# Substitutions in a minibinder against RQC P-site tRNA stabilizing factor

The binder covered a surface of strands, adjoining loops and one helix end on the bacterial RQC P-site tRNA stabilizing factor. All structures were predicted, and all changes in binding were computed from them rather than measured.

Target sequence: MAKGNSRGEDVRLDKFLQLSRLVKRRVSAREACRGGRVQVNGRIARPGREVKVGDEITLIWGRKALTVKVLALPERSIPASQAKTLYSIIGEESIPSPEYQDFS

Starting 80-residue binder: SKERREKLKKIVKHFEKFTKEDPSKKSPKKLFLEYVKFLEKFSELQGNKNFLKKLFKETAGLSLKESMEIAYEKMKKEVQ

A model of the two together, with the target as the first chain:
Amino acid sequence: MAKGNSRGEDVRLDKFLQLSRLVKRRVSAREACRGGRVQVNGRIARPGREVKVGDEITLIWGRKALTVKVLALPERSIPASQAKTLYSIIGEESIPSPEYQDFS
Amino acid sequence: SKERREKLKKIVKHFEKFTKEDPSKKSPKKLFLEYVKFLEKFSELQGNKNFLKKLFKETAGLSLKESMEIAYEKMKKEVQ
Repeated sequence: MAKGNSRGEDVRLDKFLQLSRLVKRRVSAREACRGGRVQVNGRIARPGREVKVGDEITLIWGRKALTVKVLALPERSIPASQAKTLYSIIGEESIPSPEYQDFS
Repeated sequence: SKERREKLKKIVKHFEKFTKEDPSKKSPKKLFLEYVKFLEKFSELQGNKNFLKKLFKETAGLSLKESMEIAYEKMKKEVQ
């Protein structure tokens, strides 16, 4: 853990989301961050935020919020079959519909 | 239009009520989800997609409570 031997290379939040296949395209990951749909450790995060092992990332998809804990940071792209090893799912929340808040 | 402005005012009023709800009754993740959905609805009706981007840039790194307070004030200004 403390023996990181990469030469100061950081993994940006938008890159991690794409590498982990939580988001298909890096452009889409960047837009999710800019749209406020991504938190790191309970705070809204910019696409360039540095990600660390142990961070908790919450991502909004439609009416769902998925929270993952970062387990590993790859230096390069990995096969999709291995992408789920980069995180563990620690929570999922959903809003069934907007009937609780009618704005029309 | 006048109808659009009235709908926006309703959203702001409901958002105010949301920010005053007891946060201990909901998970932080559910609060976050509801917060973003309020803002998406407001921004969609307002027709200014830069509103959200600017808001989230300004509130990056702040607590959810601090972010909601700032969002409420900016939404009020938009419907005045």

Binder helix 2 laid Phe32 and Leu33 against the target's strands. Helix 3 brought Phe56 to target Ile44, whose backbone hydrogen-bonded to binder Gly61, while helix 1 met Phe103 near the target's C terminus. Each variant was compared with its parent, the best design up to that point.

## Phe32Met

Phe32Met was predicted to be damaging. The parent's ring lay against target Gly36 through Gln39, Ile44, Thr58 and Ile60. A thinner, more flexible methionine may have filled this site less well, but the variant could not be placed reliably on the target.

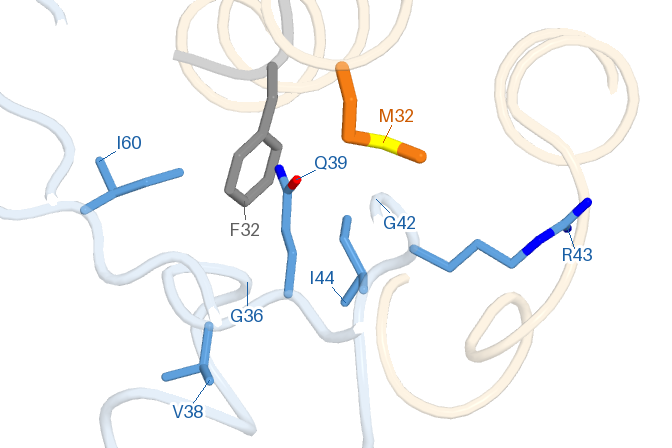
Phe32Met (old side chain gray, new orange) with target residues in blue, including Val38, Ile44 and Ile60. These views use one predicted model apiece and draw its polar contacts as dashes; the description keeps to bonds found in a majority of the models.

## Lys37His

Lys37His, also in helix 2, was predicted to be damaging. Lysine had hydrogen-bonded to the backbone of target Gly62. Histidine is shorter and might not reach it, although the modelled complex was too uncertain to show this.

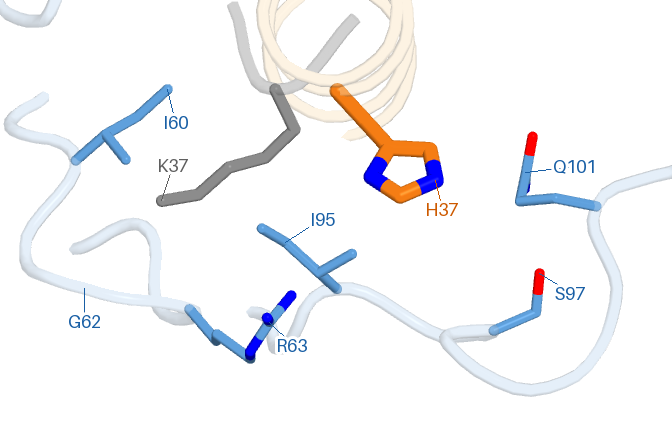
Lys37His with target Ile60, Gly62 and Arg63.

## Glu34Ile

Glu34Ile was predicted to be advantageous and was carried forward. The helix 2 glutamate had touched target Ile95 and Tyr100, whereas isoleucine touched only Tyr100. The gain may have come from replacing a charge with a nonpolar side chain beside these largely hydrophobic residues.

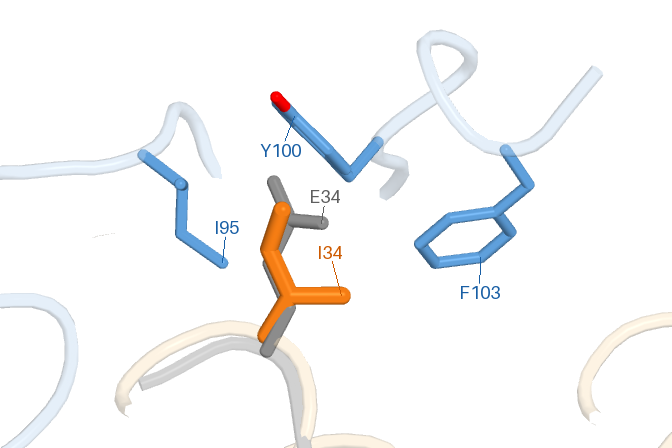
Glu34Ile with target Ile95, Tyr100 and Phe103.

## Glu66Asp

In helix 4, Glu66Asp was predicted to be highly advantageous, and the variant became the parent. Glutamate had only grazed target Arg43, and the shorter aspartate made no lasting contact. Elsewhere, binder Ser27 gained a hydrogen bond to target Glu93, and binder Phe56 exchanged target Gly35 and Gly36 for Cys33 and Ala45. The benefit therefore seemed indirect, perhaps reflecting how the binder was seated.

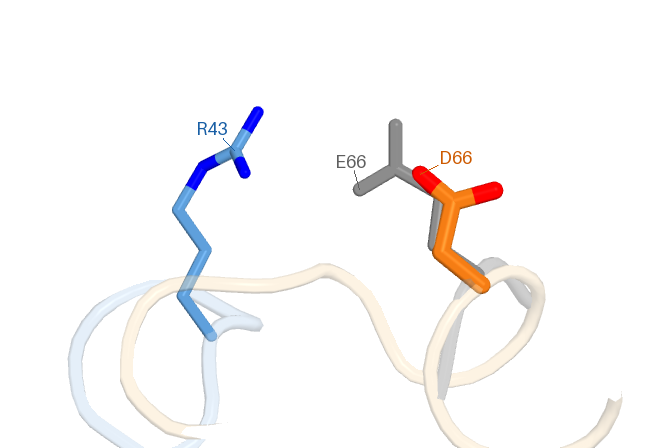
Glu66Asp with target Arg43.

## His14Asn

His14Asn was predicted to be severely damaging. Both side chains reached target Phe103 from helix 1, but binder Lys41 lost its contact with that ring. Binder Phe56 also left target Cys33 and Arg34 for Gly35. Histidine's ring may have supported Phe103 better than a small amide could.

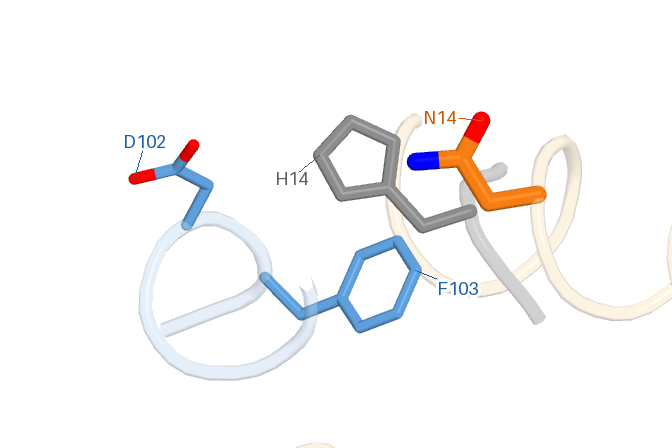
His14Asn with target Asp102 and Phe103.

## Phe32Trp

The prediction for Phe32Trp was strongly damaging. The indole added a hydrogen bond to the backbone of target Gly36 and reached Leu59, but neighbouring binder Leu33 lost target Arg63, Lys64 and Ser94. The larger ring probably shifted helix 2 at a cost the new bond did not repay.

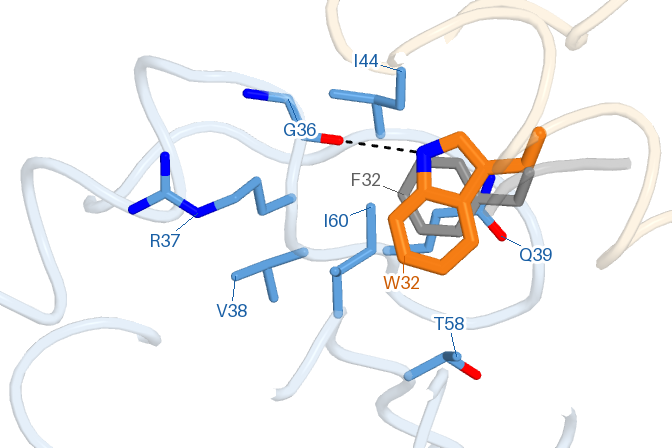
Phe32Trp with target Gly36, Gln39, Thr58 and Ile60.

## Leu33Phe

Leu33Phe was predicted to be very damaging. Leucine had nestled among target Ile60, Arg63, Lys64, Ala65, Ser94 and Ile95. A rigid aromatic ring may be too bulky there, though no dependable bound structure was obtained.

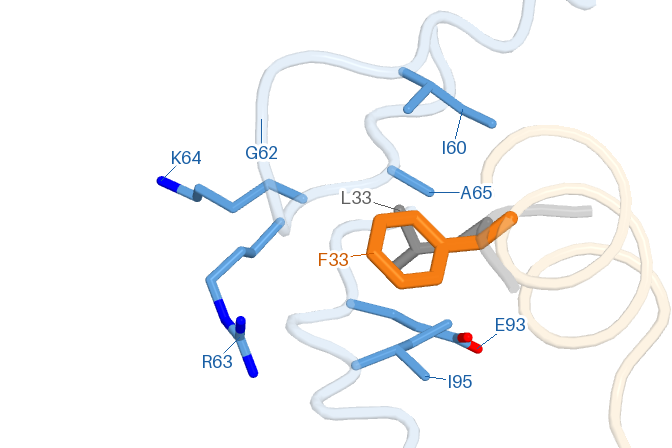
Leu33Phe with target Ile60, Ala65 and Ile95.

## Asp22Glu

Asp22Glu, in the loop before helix 2, was predicted to be severely damaging. Neither acid was in steady contact with the target, yet the hydrogen bond from binder Ser27 to target Glu93 disappeared. The added methylene may have disturbed the loop, but the contacts did not fully explain so large an effect.

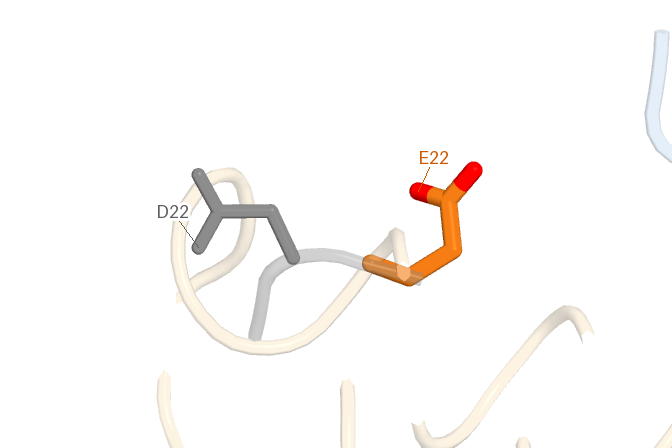
Asp22Glu, with no target residue near enough to be drawn.

## Leu33Ile/Ser63Thr

Leu33Ile/Ser63Thr was predicted to be advantageous, and both substitutions were kept. Isoleucine, equal in size but branched nearer the backbone, retained all of leucine's partners. Binder Thr63, in the loop after helix 3, brushed target Gly42 and Arg43 as serine had. Binder Lys30 gained contact with target Ile95, while binder Lys37 lost its hydrogen bond to target Gly62. Neither substitution could be credited separately.

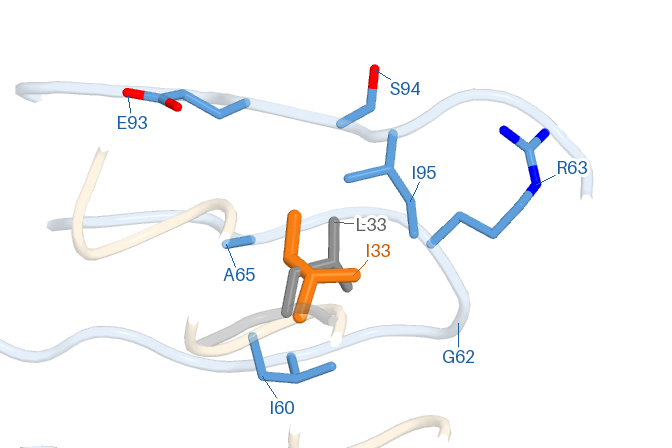
Leu33Ile with target Ile60, Ala65, Ser94 and Ile95.

## Lys26Leu/Phe32Trp

The pair Lys26Leu/Phe32Trp was predicted to be highly damaging. Binder loop position 26 had no stable target partner before or after. Trp32 again hydrogen-bonded to target Gly36 but lacked phenylalanine's contact with Ile44, and binder Ile33 lost target Ser94. This resembled the earlier tryptophan variant, leaving the role of Lys26Leu unresolved.

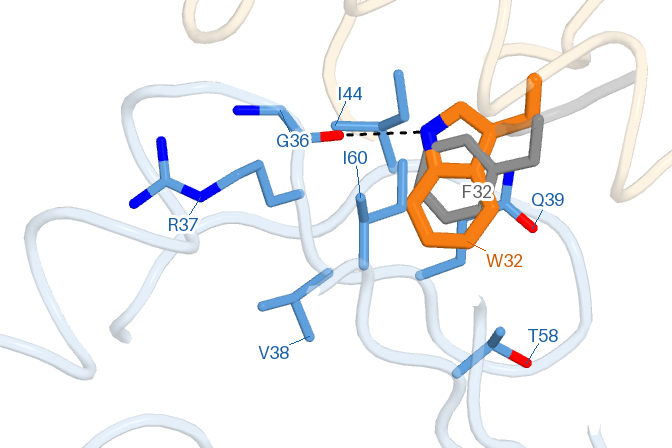
Phe32Trp with target Gly36, Arg37 and Ile44.

## Phe32Trp with Ile33 and Thr63 in place

Alone on the current parent, Phe32Trp was again predicted to be strongly damaging. Despite bonding to target Gly36, the ring lost Ile44, and binder Ile33, Val36 and Phe56 lost target Ser94, Arg37 and Cys33, respectively. Tryptophan thus sufficed for a large penalty with either leucine or isoleucine beside it.

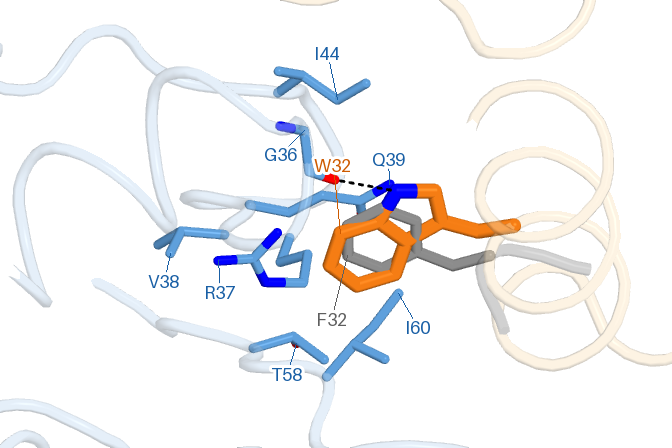
Phe32Trp with target Arg37, Val38, Ile44 and Ile60.

## Ile11Leu

Ile11Leu was predicted to be tolerated, with essentially no change, and was not adopted. In this parent, helix 1 residue Ile11 no longer touched the target consistently. Leucine restored the contact with target Phe103, which apparently added little.

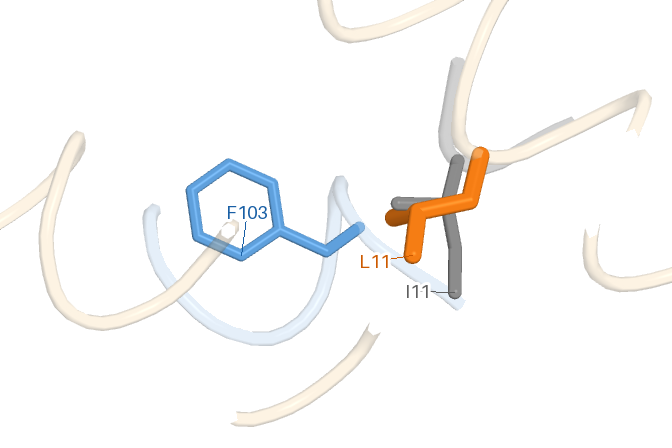
Ile11Leu with target Phe103.

## Phe32Trp/Thr63Pro

A severely damaging effect was predicted for Phe32Trp/Thr63Pro. Proline rested more fully against target Arg43 than threonine had, and binder Trp32 and His14 hydrogen-bonded to the target backbone at Gly36 and Ser104, respectively. However, binder Ile33 lost target Lys64 and Ser94, again suggesting crowding by tryptophan. Proline's own effect was not isolated.

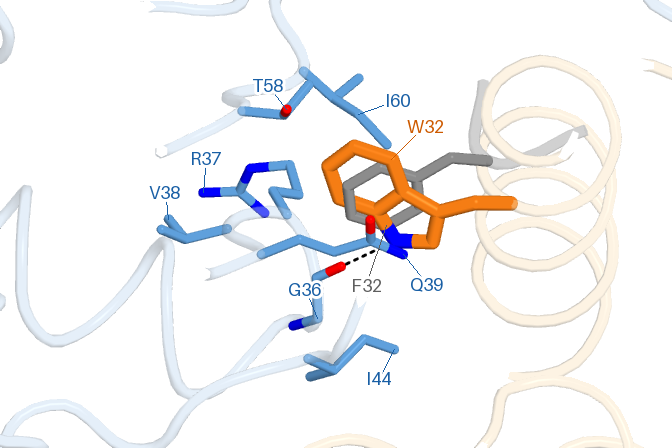
Phe32Trp with target Gly36, Ile44 and Thr58.

## Thr59Trp

Thr59Trp, at the end of helix 3, was predicted to be very damaging. Threonine had lightly touched target Ile44, whereas tryptophan lay against Gly36, and binder Ile34 regained target Tyr100. These contacts did not explain the penalty, although the bulky indole may have fitted poorly.

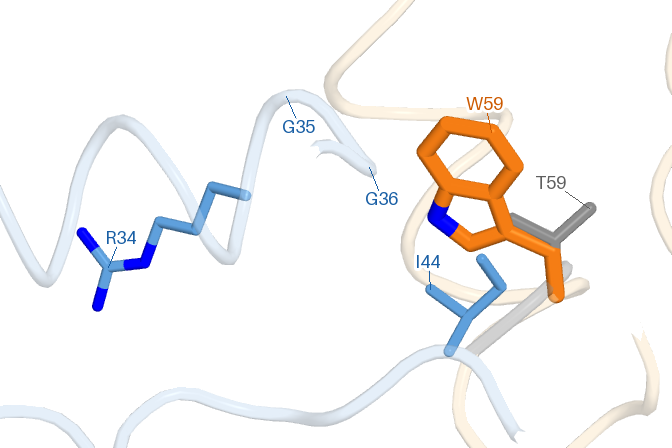
Thr59Trp with target Gly35, Gly36 and Ile44.

## Ser67Gln

Ser67Gln was predicted to be highly damaging. The helix 4 serine had only skimmed target Ile44, and the longer glutamine settled against it. Binder Phe56 lost target Ile44, Cys33 and Ala45 and met Gly35 and Gly36 instead, suggesting that glutamine had displaced the ring.

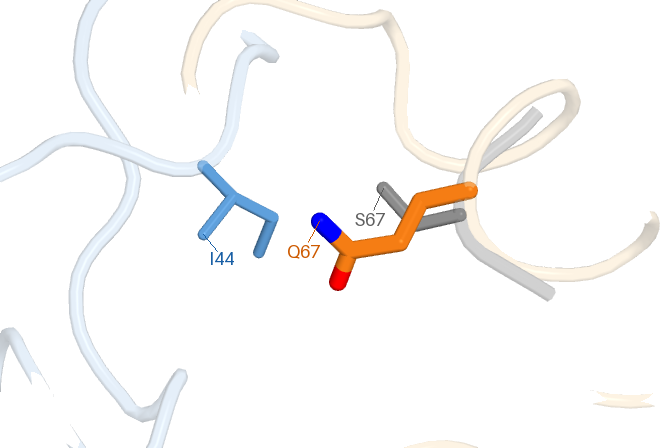
Ser67Gln with target Ile44.

## Ser27Lys/Phe32Trp

Ser27Lys/Phe32Trp was predicted to be damaging. The loop lysine lost serine's hydrogen bond to target Glu93 and formed no salt bridge in its place. Trp32 bonded to target Gly36, binder Ile33 again lost target Ser94, and binder Lys53 approached the like-charged target Arg34. The penalty was smaller than for Phe32Trp alone, for reasons the contacts did not reveal.

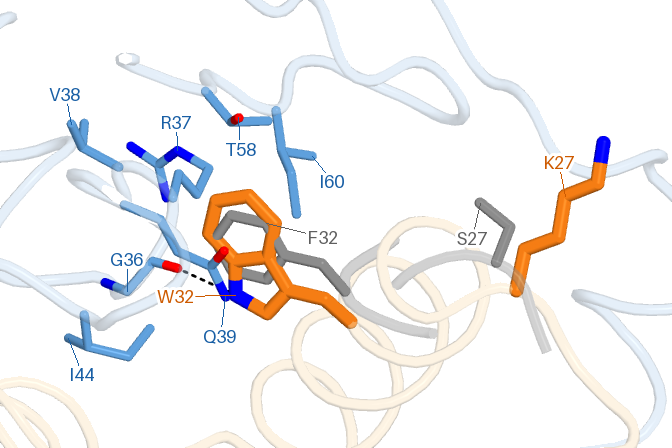
Ser27Lys/Phe32Trp with target Gly36, Gln39, Ile44 and Ile60.

## Glu34Ile/Glu66Asp/Leu33Ile/Ser63Thr

The best design overall carried Glu34Ile/Glu66Asp/Leu33Ile/Ser63Thr. It was predicted to bind far better than the starting design, and its interface was modelled with confidence.

Final sequence: SKERREKLKKIVKHFEKFTKEDPSKKSPKKLFIIYVKFLEKFSELQGNKNFLKKLFKETAGLTLKDSMEIAYEKMKKEVQ

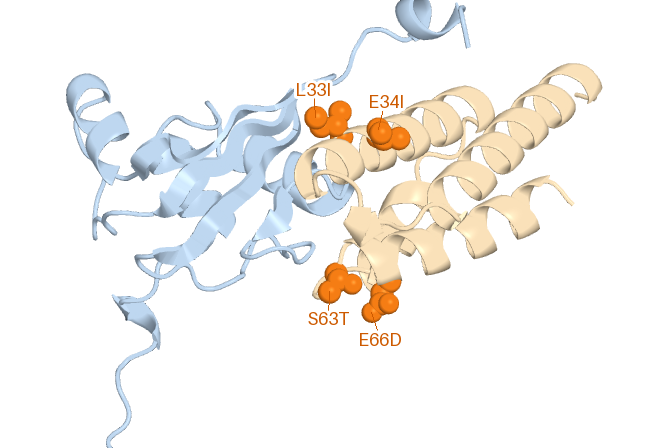
The final complex, with the target pale blue, the binder pale orange and the substituted side chains as orange spheres.

## What the predictions favored

The predictions favored closely sized hydrophobic side chains on binder helix 2. Position 32 suited phenylalanine, spanning target Val38, Ile44 and Ile60, over methionine or tryptophan. Position 33 suited isoleucine or leucine over phenylalanine, and position 34 suited isoleucine over glutamate, near target Ile95 and Tyr100.

A second patch centred on target Ile44, which formed backbone hydrogen bonds with binder Gly61 and Leu62 in the final design. The aromatic ring of binder Phe56 covered target Cys33, Arg34 and Ile44 through Pro47, and its return toward Gly35 accompanied several damaging variants. Around these patches, the favored binder kept His14, short acids at positions 22 and 66, small residues at 59 and 67, and Ser27 bonded to target Glu93.

The predictions argued against added bulk at binder positions 32, 33, 59 and 67, even where it created a new contact or hydrogen bond. They also cautioned against assuming that conservative substitutions outside the interface are harmless.